Edits to a minibinder against a clostridial ABC transporter domain

A phenylalanine on one of the target's helices marks the site, flanked by aliphatic side chains, with several arginines and lysines farther out. The target is an ABC transporter domain-containing protein from Clostridia, possibly a single domain of it, and the binder is a 69-residue helical miniprotein. All structures and outcomes here reflect how a predictive model sees the interface, and none is a laboratory measurement.

Target sequence: MLLIKHLYHKYTREFYALYDVNMEVADGERVALVGADDSGKTSLLRIISKLEKPSKGEVYLKDRPLRKVNFRSDINAGYVPATPVFLENKTVYENLKFILSERKISPMEIESKINEAIIDFSLEKIKDEKISNLTVEEKYILSLIRLTFRKLDFLMVDNIFEHLSEFYIEIIEELINRLVGPNTTLLLATTDEKIADRFCKRKIYFKSGSIVSPNEYAE

Starting binder sequence: MEELSAEEFQEFAEALYIKSMEGAGEKFLKYYGLTWEEFKKEIKKYSEKYPDFSDAFENYLELIEKFLE

Structure prediction before any mutation:
């Protein structure tokens, strides 16, 4: 799925966000990026999602240069940033309808998909709440629910587990397991090794913009 | 659309890109009172006003164009 060769990224002339990163992720693999805040995990996900261009190095998705990949027509990708994007002055229901509105499906099918999601994910109490009134946990859950409306080849998740109760982590786990089928690749950034072990089979450790060994990370 | 800082405009463009990946880019623009053509003009305006951000802003234009055109 992913191949990264000698990747560098500078925020300033004197500061590397990423320094000589080399890694690969196989199709259908679940991989965690583990590191402290500002270790480079977010910068790496932003580069893979194409939000930032790297200073140097090569990124390939399915053996194609990243710049030539369309995340809908070539590789159906999902990206969950640490701060999810919503229409904040609109309700939960309206935000779900919004995601489905550009598809060529009937108003009755849109209504059916939304009502199914409301029931499946127990949204009855909050469906008419404005997003601005939701807790951060509810926003994380809703950001994942929106992705269930389409099949994904590749899912990137940026550190959505901070300060969550076990109750919310279980709900997110169910959602990710639904989104990440046997042919779906997961790249999950977290500060928490317990989360990494729970969601992923392989860990890649980041420290100060570089990949480090597990022993060096533990220091 | 009100006058934004370079950083605020960057956040908006990133949000639009994320929504475009989700298949909702045009609706997101409409919510903020913009057409795609108007947004392209805003990218050019902010790129000229904030040269340090111009590479980032042109990158967003290229990315979103592939979803909305």
């Amino acid at each position: 799925m992913l191949l990264i060769k000698h990747l560098y990224h500078k925020y300033t002339r004197e500061f590397y966000a990423l320094y000589d990163v080399n890694m690969e992720v196989a199709d259908g693999e679940r991989v965690a990026l583990v590191g402290a805040d500002d270790s480079g995990k977010t910068s790496l996900l932003r580069i893979i999602s194409k939000l930032e261009k790297p200073s140097k190095g090569e990124v390939y998705l399915k053996d194609r240069p990243l710049r030539k990949v369309n995340f809908r027509s070539d590789i159906n990708a999902g990206y969950v940033p640490a701060t999810p994007v919503f229409l904040e002055n609109k309700t939960v229901y309206e935000n779900l309808k919004f995601i489905l509105s550009e598809r060529k499906i009937s108003p009755m099918e849109i209504e059916s998909k939304i009502n199914e999601a409301i029931i499946d994910f127990s949204l009855e109490k909050i469906k008419d709440e404005k997003i601005s009134n939701l807790t951060v946990e509810e926003k994380y859950i809703l950001s994942l629910i929106r992705l269930t409306f389409r099949k994904l080849d590749f899912l990137m998740v940026d550190n959505i587990f901070e300060h969550l109760s076990e109750f919310y982590i279980e709900i997110i786990e169910e959602l990710i397991n639904r989104l990440v089928g046997p042919n779906t690749t997961l790249l999950l950034a977290t500060t928490d090794e317990k989360i990494a072990d729970r969601f992923c089979k392989r860990k890649i450790y980041f420290k100060s913009g570089s990949i480090v060994s597990p022993n060096e990370y533990a220091e | 659309m009100e006058e934004l800082s370079a950083e605020e405009f960057q956040e908006f463009a990133e949000a639009l890109y994320i929504k475009s990946m989700e298949g909702a880019g045009e609706k997101f623009l409409k919510y903020y009172g913009l057409t795609w053509e108007e947004f392209k003009k805003e990218i050019k305006k902010y790129s000229e006003k904030y040269p340090d951000f111009s590479d980032a802003f042109e990158n967003y234009l290229e990315l979103i164009e592939k979803f909305l055109e």

In the starting model, binder helix 1 runs past target L51, Y79 and V85, with salt bridges to R46 and R146. Helix 2 lies against target L87 and F98, and helix 4 reaches target K50, K53 and R72. Each trial makes one edit to the best binder so far, called the parent, and is compared with it.

Trial 1 makes K27->E in helix 2, which is predicted to strengthen binding. The lysine lies against target F98, S101 and E102, with a backbone hydrogen bond to E102, whereas the glutamate retains only the F98 contact. The contacts do not explain the gain, particularly as a lysine would normally suit a neighbouring acid. E27 is carried forward.

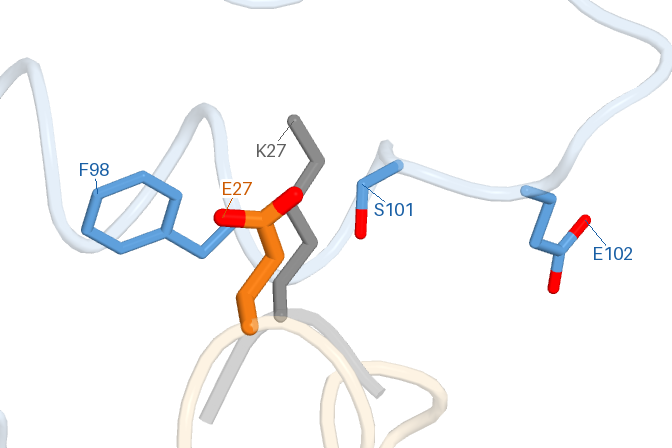
K27->E beside target F98, S101 and E102, with the old side chain in gray, the new one in orange and target residues in blue. Only one of the repeated predictions is pictured each time, with dashes for its possible hydrogen bonds; the text follows the consensus of the predictions, so the two can differ.

In trial 2, A24->L in helix 2 is expected to hurt. Both side chains rest on target F98 and I99, so the larger one finds no new partner. Elsewhere, binder E22 leaves target I99, and binder K66 loses a hydrogen bond to the backbone of target R67. A branched side chain may be hard to seat here without shifting the binder.

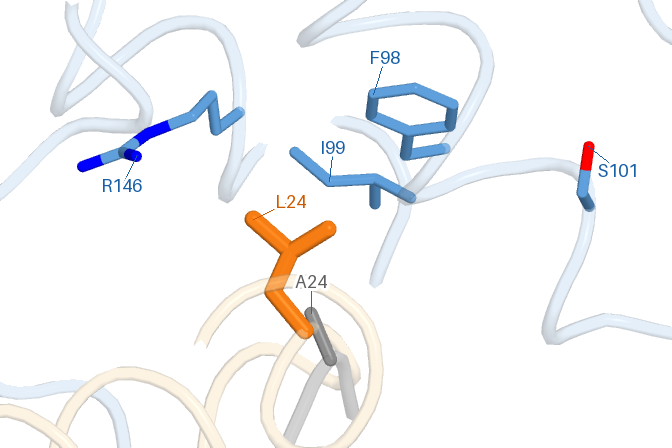
A24->L with target F98, I99, S101 and R146.

Trial 3, A15->V in helix 1, is far inferior by the score. The alanine sits against target V85, and with valine the model finds no reliable binding arrangement. The likely inference is that the helix approaches too closely to admit two more methyl groups. Valine is also a poorer helix former.

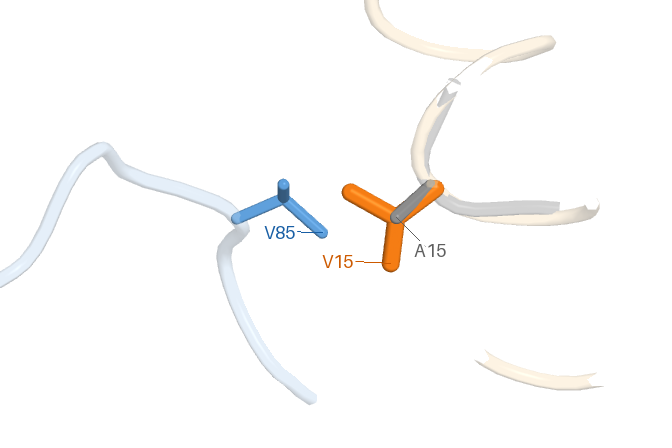
A15->V with target V85.

With Y17->R in helix 1, trial 4 is much less likely to bind, by the model. The tyrosine covers target L51 and hydrogen-bonds to the backbone of target S49, while the arginine variant cannot be placed with confidence. Arginine probably cannot reproduce this pairing of a flat ring with a fixed hydroxyl, and it brings positive charge near target K50.

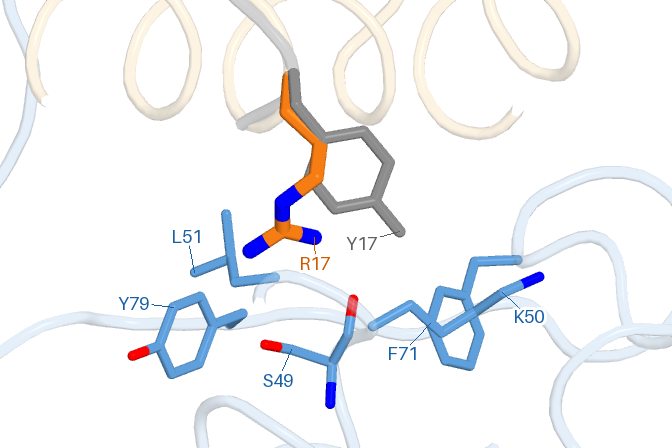
Y17->R, laid onto the parent's pose, with target S49, K50, L51, F71 and Y79.

Trial 5 tests A24->M, which is predicted to be harmless but no improvement. Methionine keeps alanine's contacts with target F98 and I99 and extends to L87, although binder K66 again loses its bond to target R67. Size alone therefore does not account for the leucine result, and an unbranched, flexible chain may simply fit more easily. The parent keeps A24.

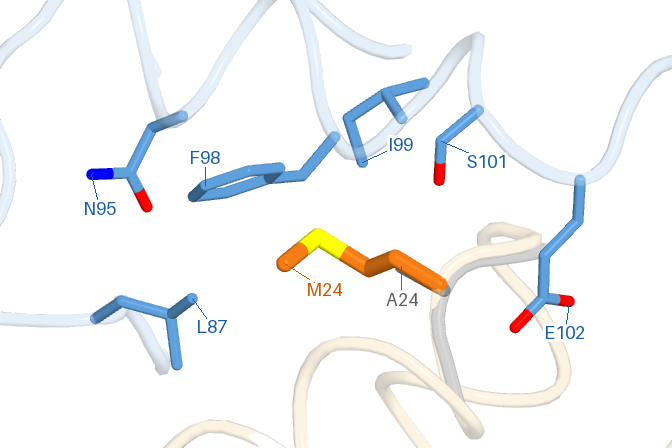
A24->M with target L87, N95, F98, I99, S101 and E102.

E22->R, the helix 1 edit of trial 6, is predicted to weaken binding severely. The glutamate touches target I99 and forms a salt bridge with R146, and the variant yields no dependable complex. Reversing the charge presumably turns attraction into repulsion in a region that also holds target R150.

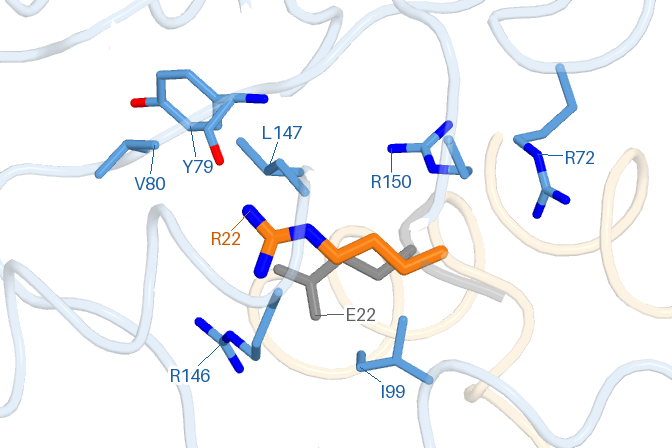
E22->R, laid onto the parent's pose, with target R72, Y79, V80, I99, R146, L147 and R150.

Trial 7 makes M21->A in helix 1 and is expected to hurt greatly. Methionine rests against the ring of target F71, near the strand running from A77 to Y79. With alanine, the model no longer settles on a binding mode, which suggests that a methyl group leaves too much of this nonpolar space empty.

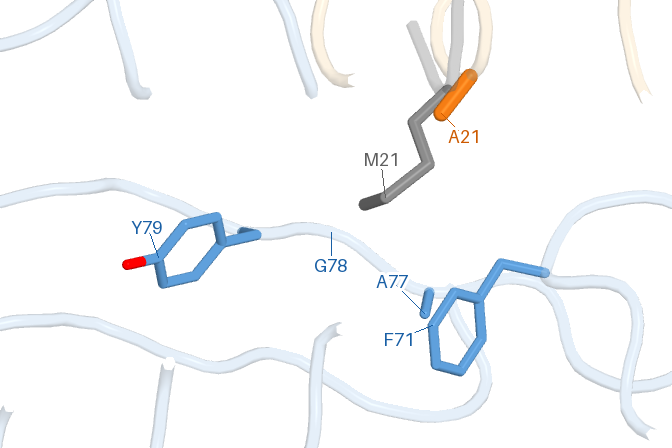
M21->A, laid onto the parent's pose, with target F71, A77, G78 and Y79.

In trial 8, M21->K is predicted to be very harmful. Lysine is long enough to replace methionine against target F71, yet the binder's placement is again uncertain. Length is apparently insufficient, and the position seems to require a nonpolar tip as well, since burying an amine means stripping away its water.

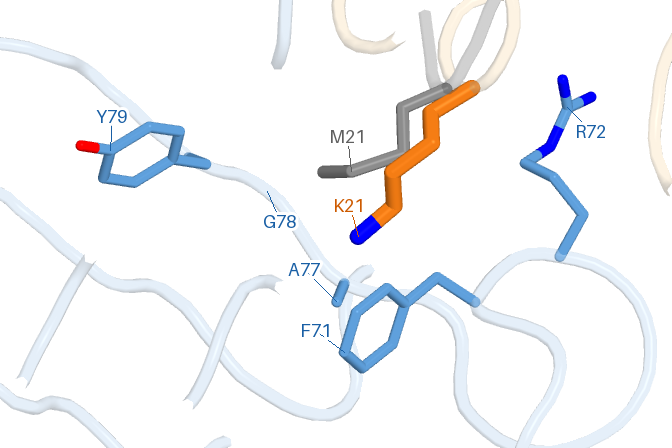
M21->K, laid onto the parent's pose, with target F71, R72, A77, G78 and Y79.

Trial 9, A24->Q, is inferior by the score. Glutamine stays on target F98 and I99 and adds a backbone hydrogen bond to E102, but binder E22 loses target I99 and binder K66 loses target R67, as with leucine. A polar amide may be a poor match for this hydrophobic patch. None of the larger residues tried here improves on alanine.

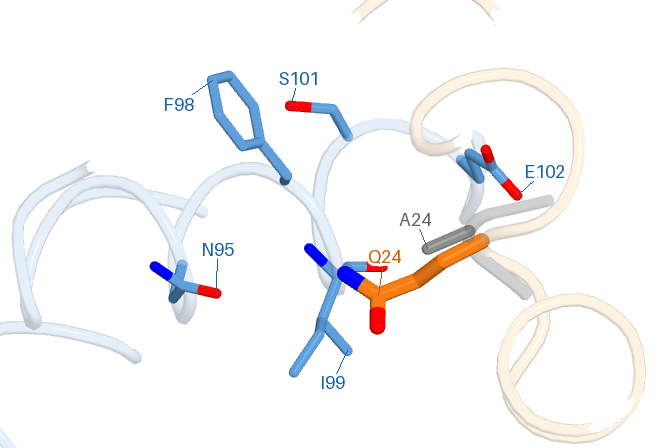
A24->Q with target N95, F98, I99, S101 and E102.

In trial 10, K19->L in helix 1 is predicted to strengthen binding greatly. The lysine touches target V85 but holds its charge close to target R146. Leucine keeps V85, reaches F98 and removes that like-charge pairing, so the gain plausibly combines better hydrophobic burial with less repulsion.

Nearby, binder I18 gains target P81, binder E27 meets target E102, and binder E22 exchanges target I99 for L147. Losing that I99 contact is thus not damaging in itself. L19 joins E27 in the parent.

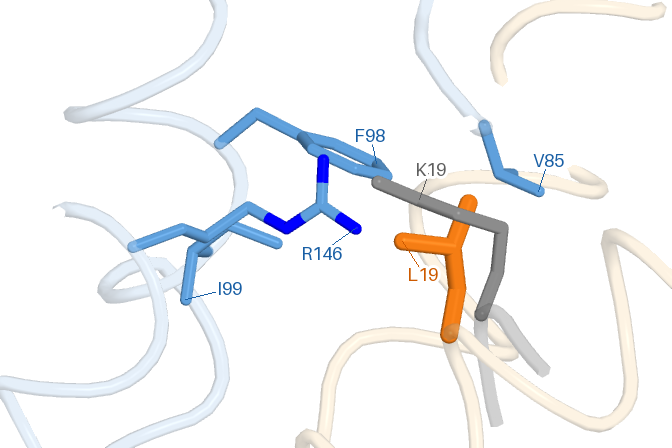
K19->L with target V85, F98, I99 and R146.

Trial 11 makes E26->K in helix 2 and is about equally likely to bind, by the model. The glutamate lies near the like charge of target E102. Lysine removes that pairing and rests against E102, but forms no salt bridge. Both keep a backbone hydrogen bond to E102, which may explain the indifference to side-chain charge. E26 stays.

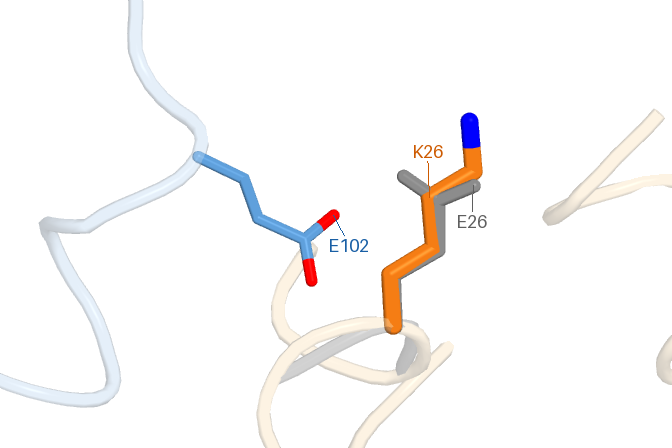
E26->K with target E102.

F67->W in helix 4, the edit of trial 12, is predicted to be harmful. The binder's phenylalanine lies along target N70, F71 and R72, with a backbone hydrogen bond to R72. Tryptophan still touches R72 and hydrogen-bonds to N70, but gives up F71 and that backbone bond. Binder K66 also loses a backbone bond to target N70, while binder E26 gains contact with target E102. The larger ring probably sits less well along this loop.

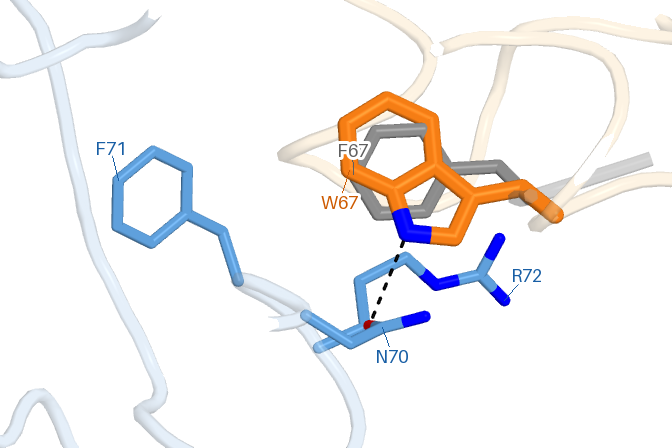
Binder F67->W with target N70, F71 and R72.

For trial 13, Y31->F in helix 2 leaves the score essentially unchanged. Both rings lie against target L87 and K90, and phenylalanine also touches F98. The hydroxyl makes no hydrogen bond to the target in the parent, so it appears dispensable. The parent retains Y31.

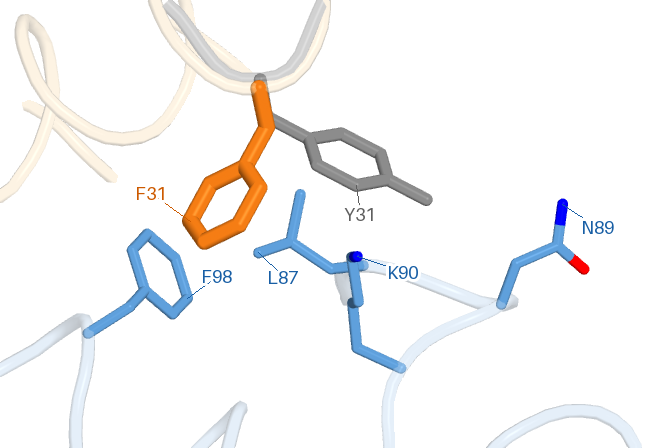
Y31->F with target L87, N89, K90 and F98.

Trial 14, L63->I in helix 4, is predicted to be helpful. Either isomer rests on target K50, and the differences arise elsewhere. Target R67 gains a hydrogen bond from binder N59 and a salt bridge from binder E62, and binder K66 is no longer close to the like charge of target K50. Binder S20 and F67 lose backbone hydrogen bonds to target R72. The altered branching may reseat helix 4 so that the polar gains outweigh these losses. I63 is carried forward.

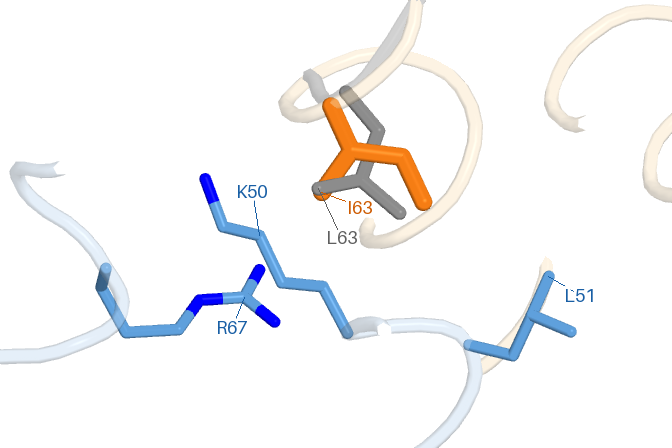
L63->I with target K50, L51 and R67.

In trial 15, E22->D is expected neither to help nor to hurt. Glutamate pairs with target R146 and touches L147, whereas the shorter aspartate pairs with target R150 instead. Taken with the arginine variant, this suggests that negative charge matters more than which target arginine receives it. E22 is kept.

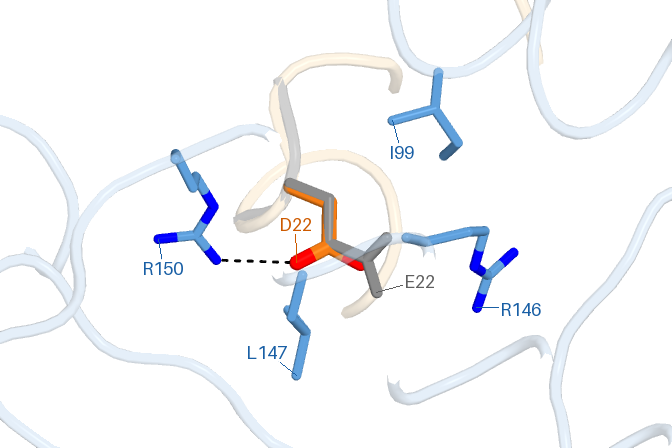
E22->D with target I99, R146, L147 and R150.

Trial 16 makes M21->E, which is predicted to weaken binding sharply. In the current parent, methionine contacts target F71, A77, G78 and Y79 and makes a backbone hydrogen bond to R150. Glutamate retains only F71. Binder I18 gains target L51, but binder Y17, N59 and K66 lose their respective contacts with target S49, K53 and N70. With alanine and both charges disfavoured, this pocket appears to need nonpolar bulk.

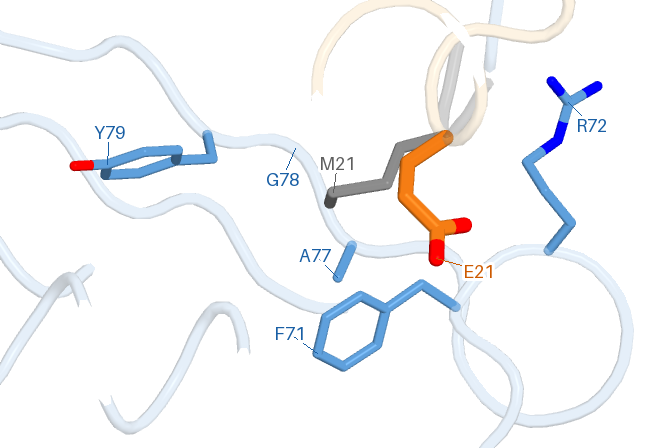
M21->E with target F71, R72, A77, G78 and Y79.

The best design overall is the one from trial 14, carrying K27->E, K19->L and L63->I. It is far superior to the starting binder by the score, and its interface is predicted with confidence.

Final binder sequence: MEELSAEEFQEFAEALYILSMEGAGEEFLKYYGLTWEEFKKEIKKYSEKYPDFSDAFENYLEIIEKFLE

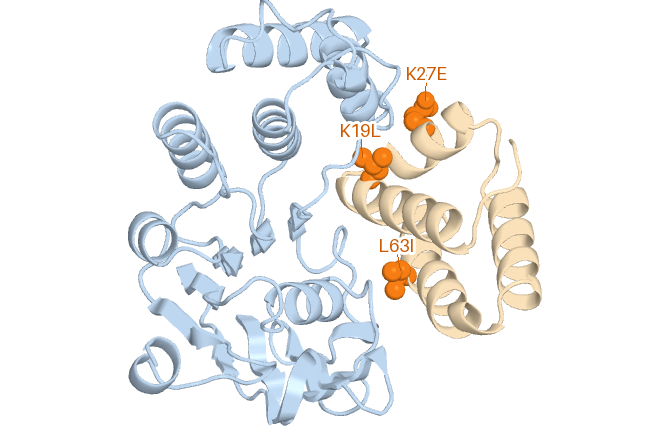
The whole final complex, with the target in pale blue, the binder in pale orange and the side chains that differ from the start as orange spheres.

The predictions favor a binder whose first helix carries the interface through closely fitted, mostly nonpolar side chains. They call for a small residue at binder position 15 against target V85, tyrosine at 17 over L51 and the S49 backbone, leucine at 19 between V85 and F98, and methionine at 21 against F71 and the adjoining strand. Position 22 needs an acid, of either length, facing target R146 or R150.

In helix 2, the model accepts alanine or methionine at 24, either charge at 26, and tyrosine or phenylalanine at 31. It prefers glutamate to lysine at 27, for reasons that remain unclear. In helix 4 it favors isoleucine at 63 and phenylalanine at 67, with binder N59 and E62 engaging target R67. The changes it disfavors are positive charge at 17, 19 or 22, valine at 15, a shortened or charged side chain at 21, leucine or glutamine at 24, and tryptophan at 67.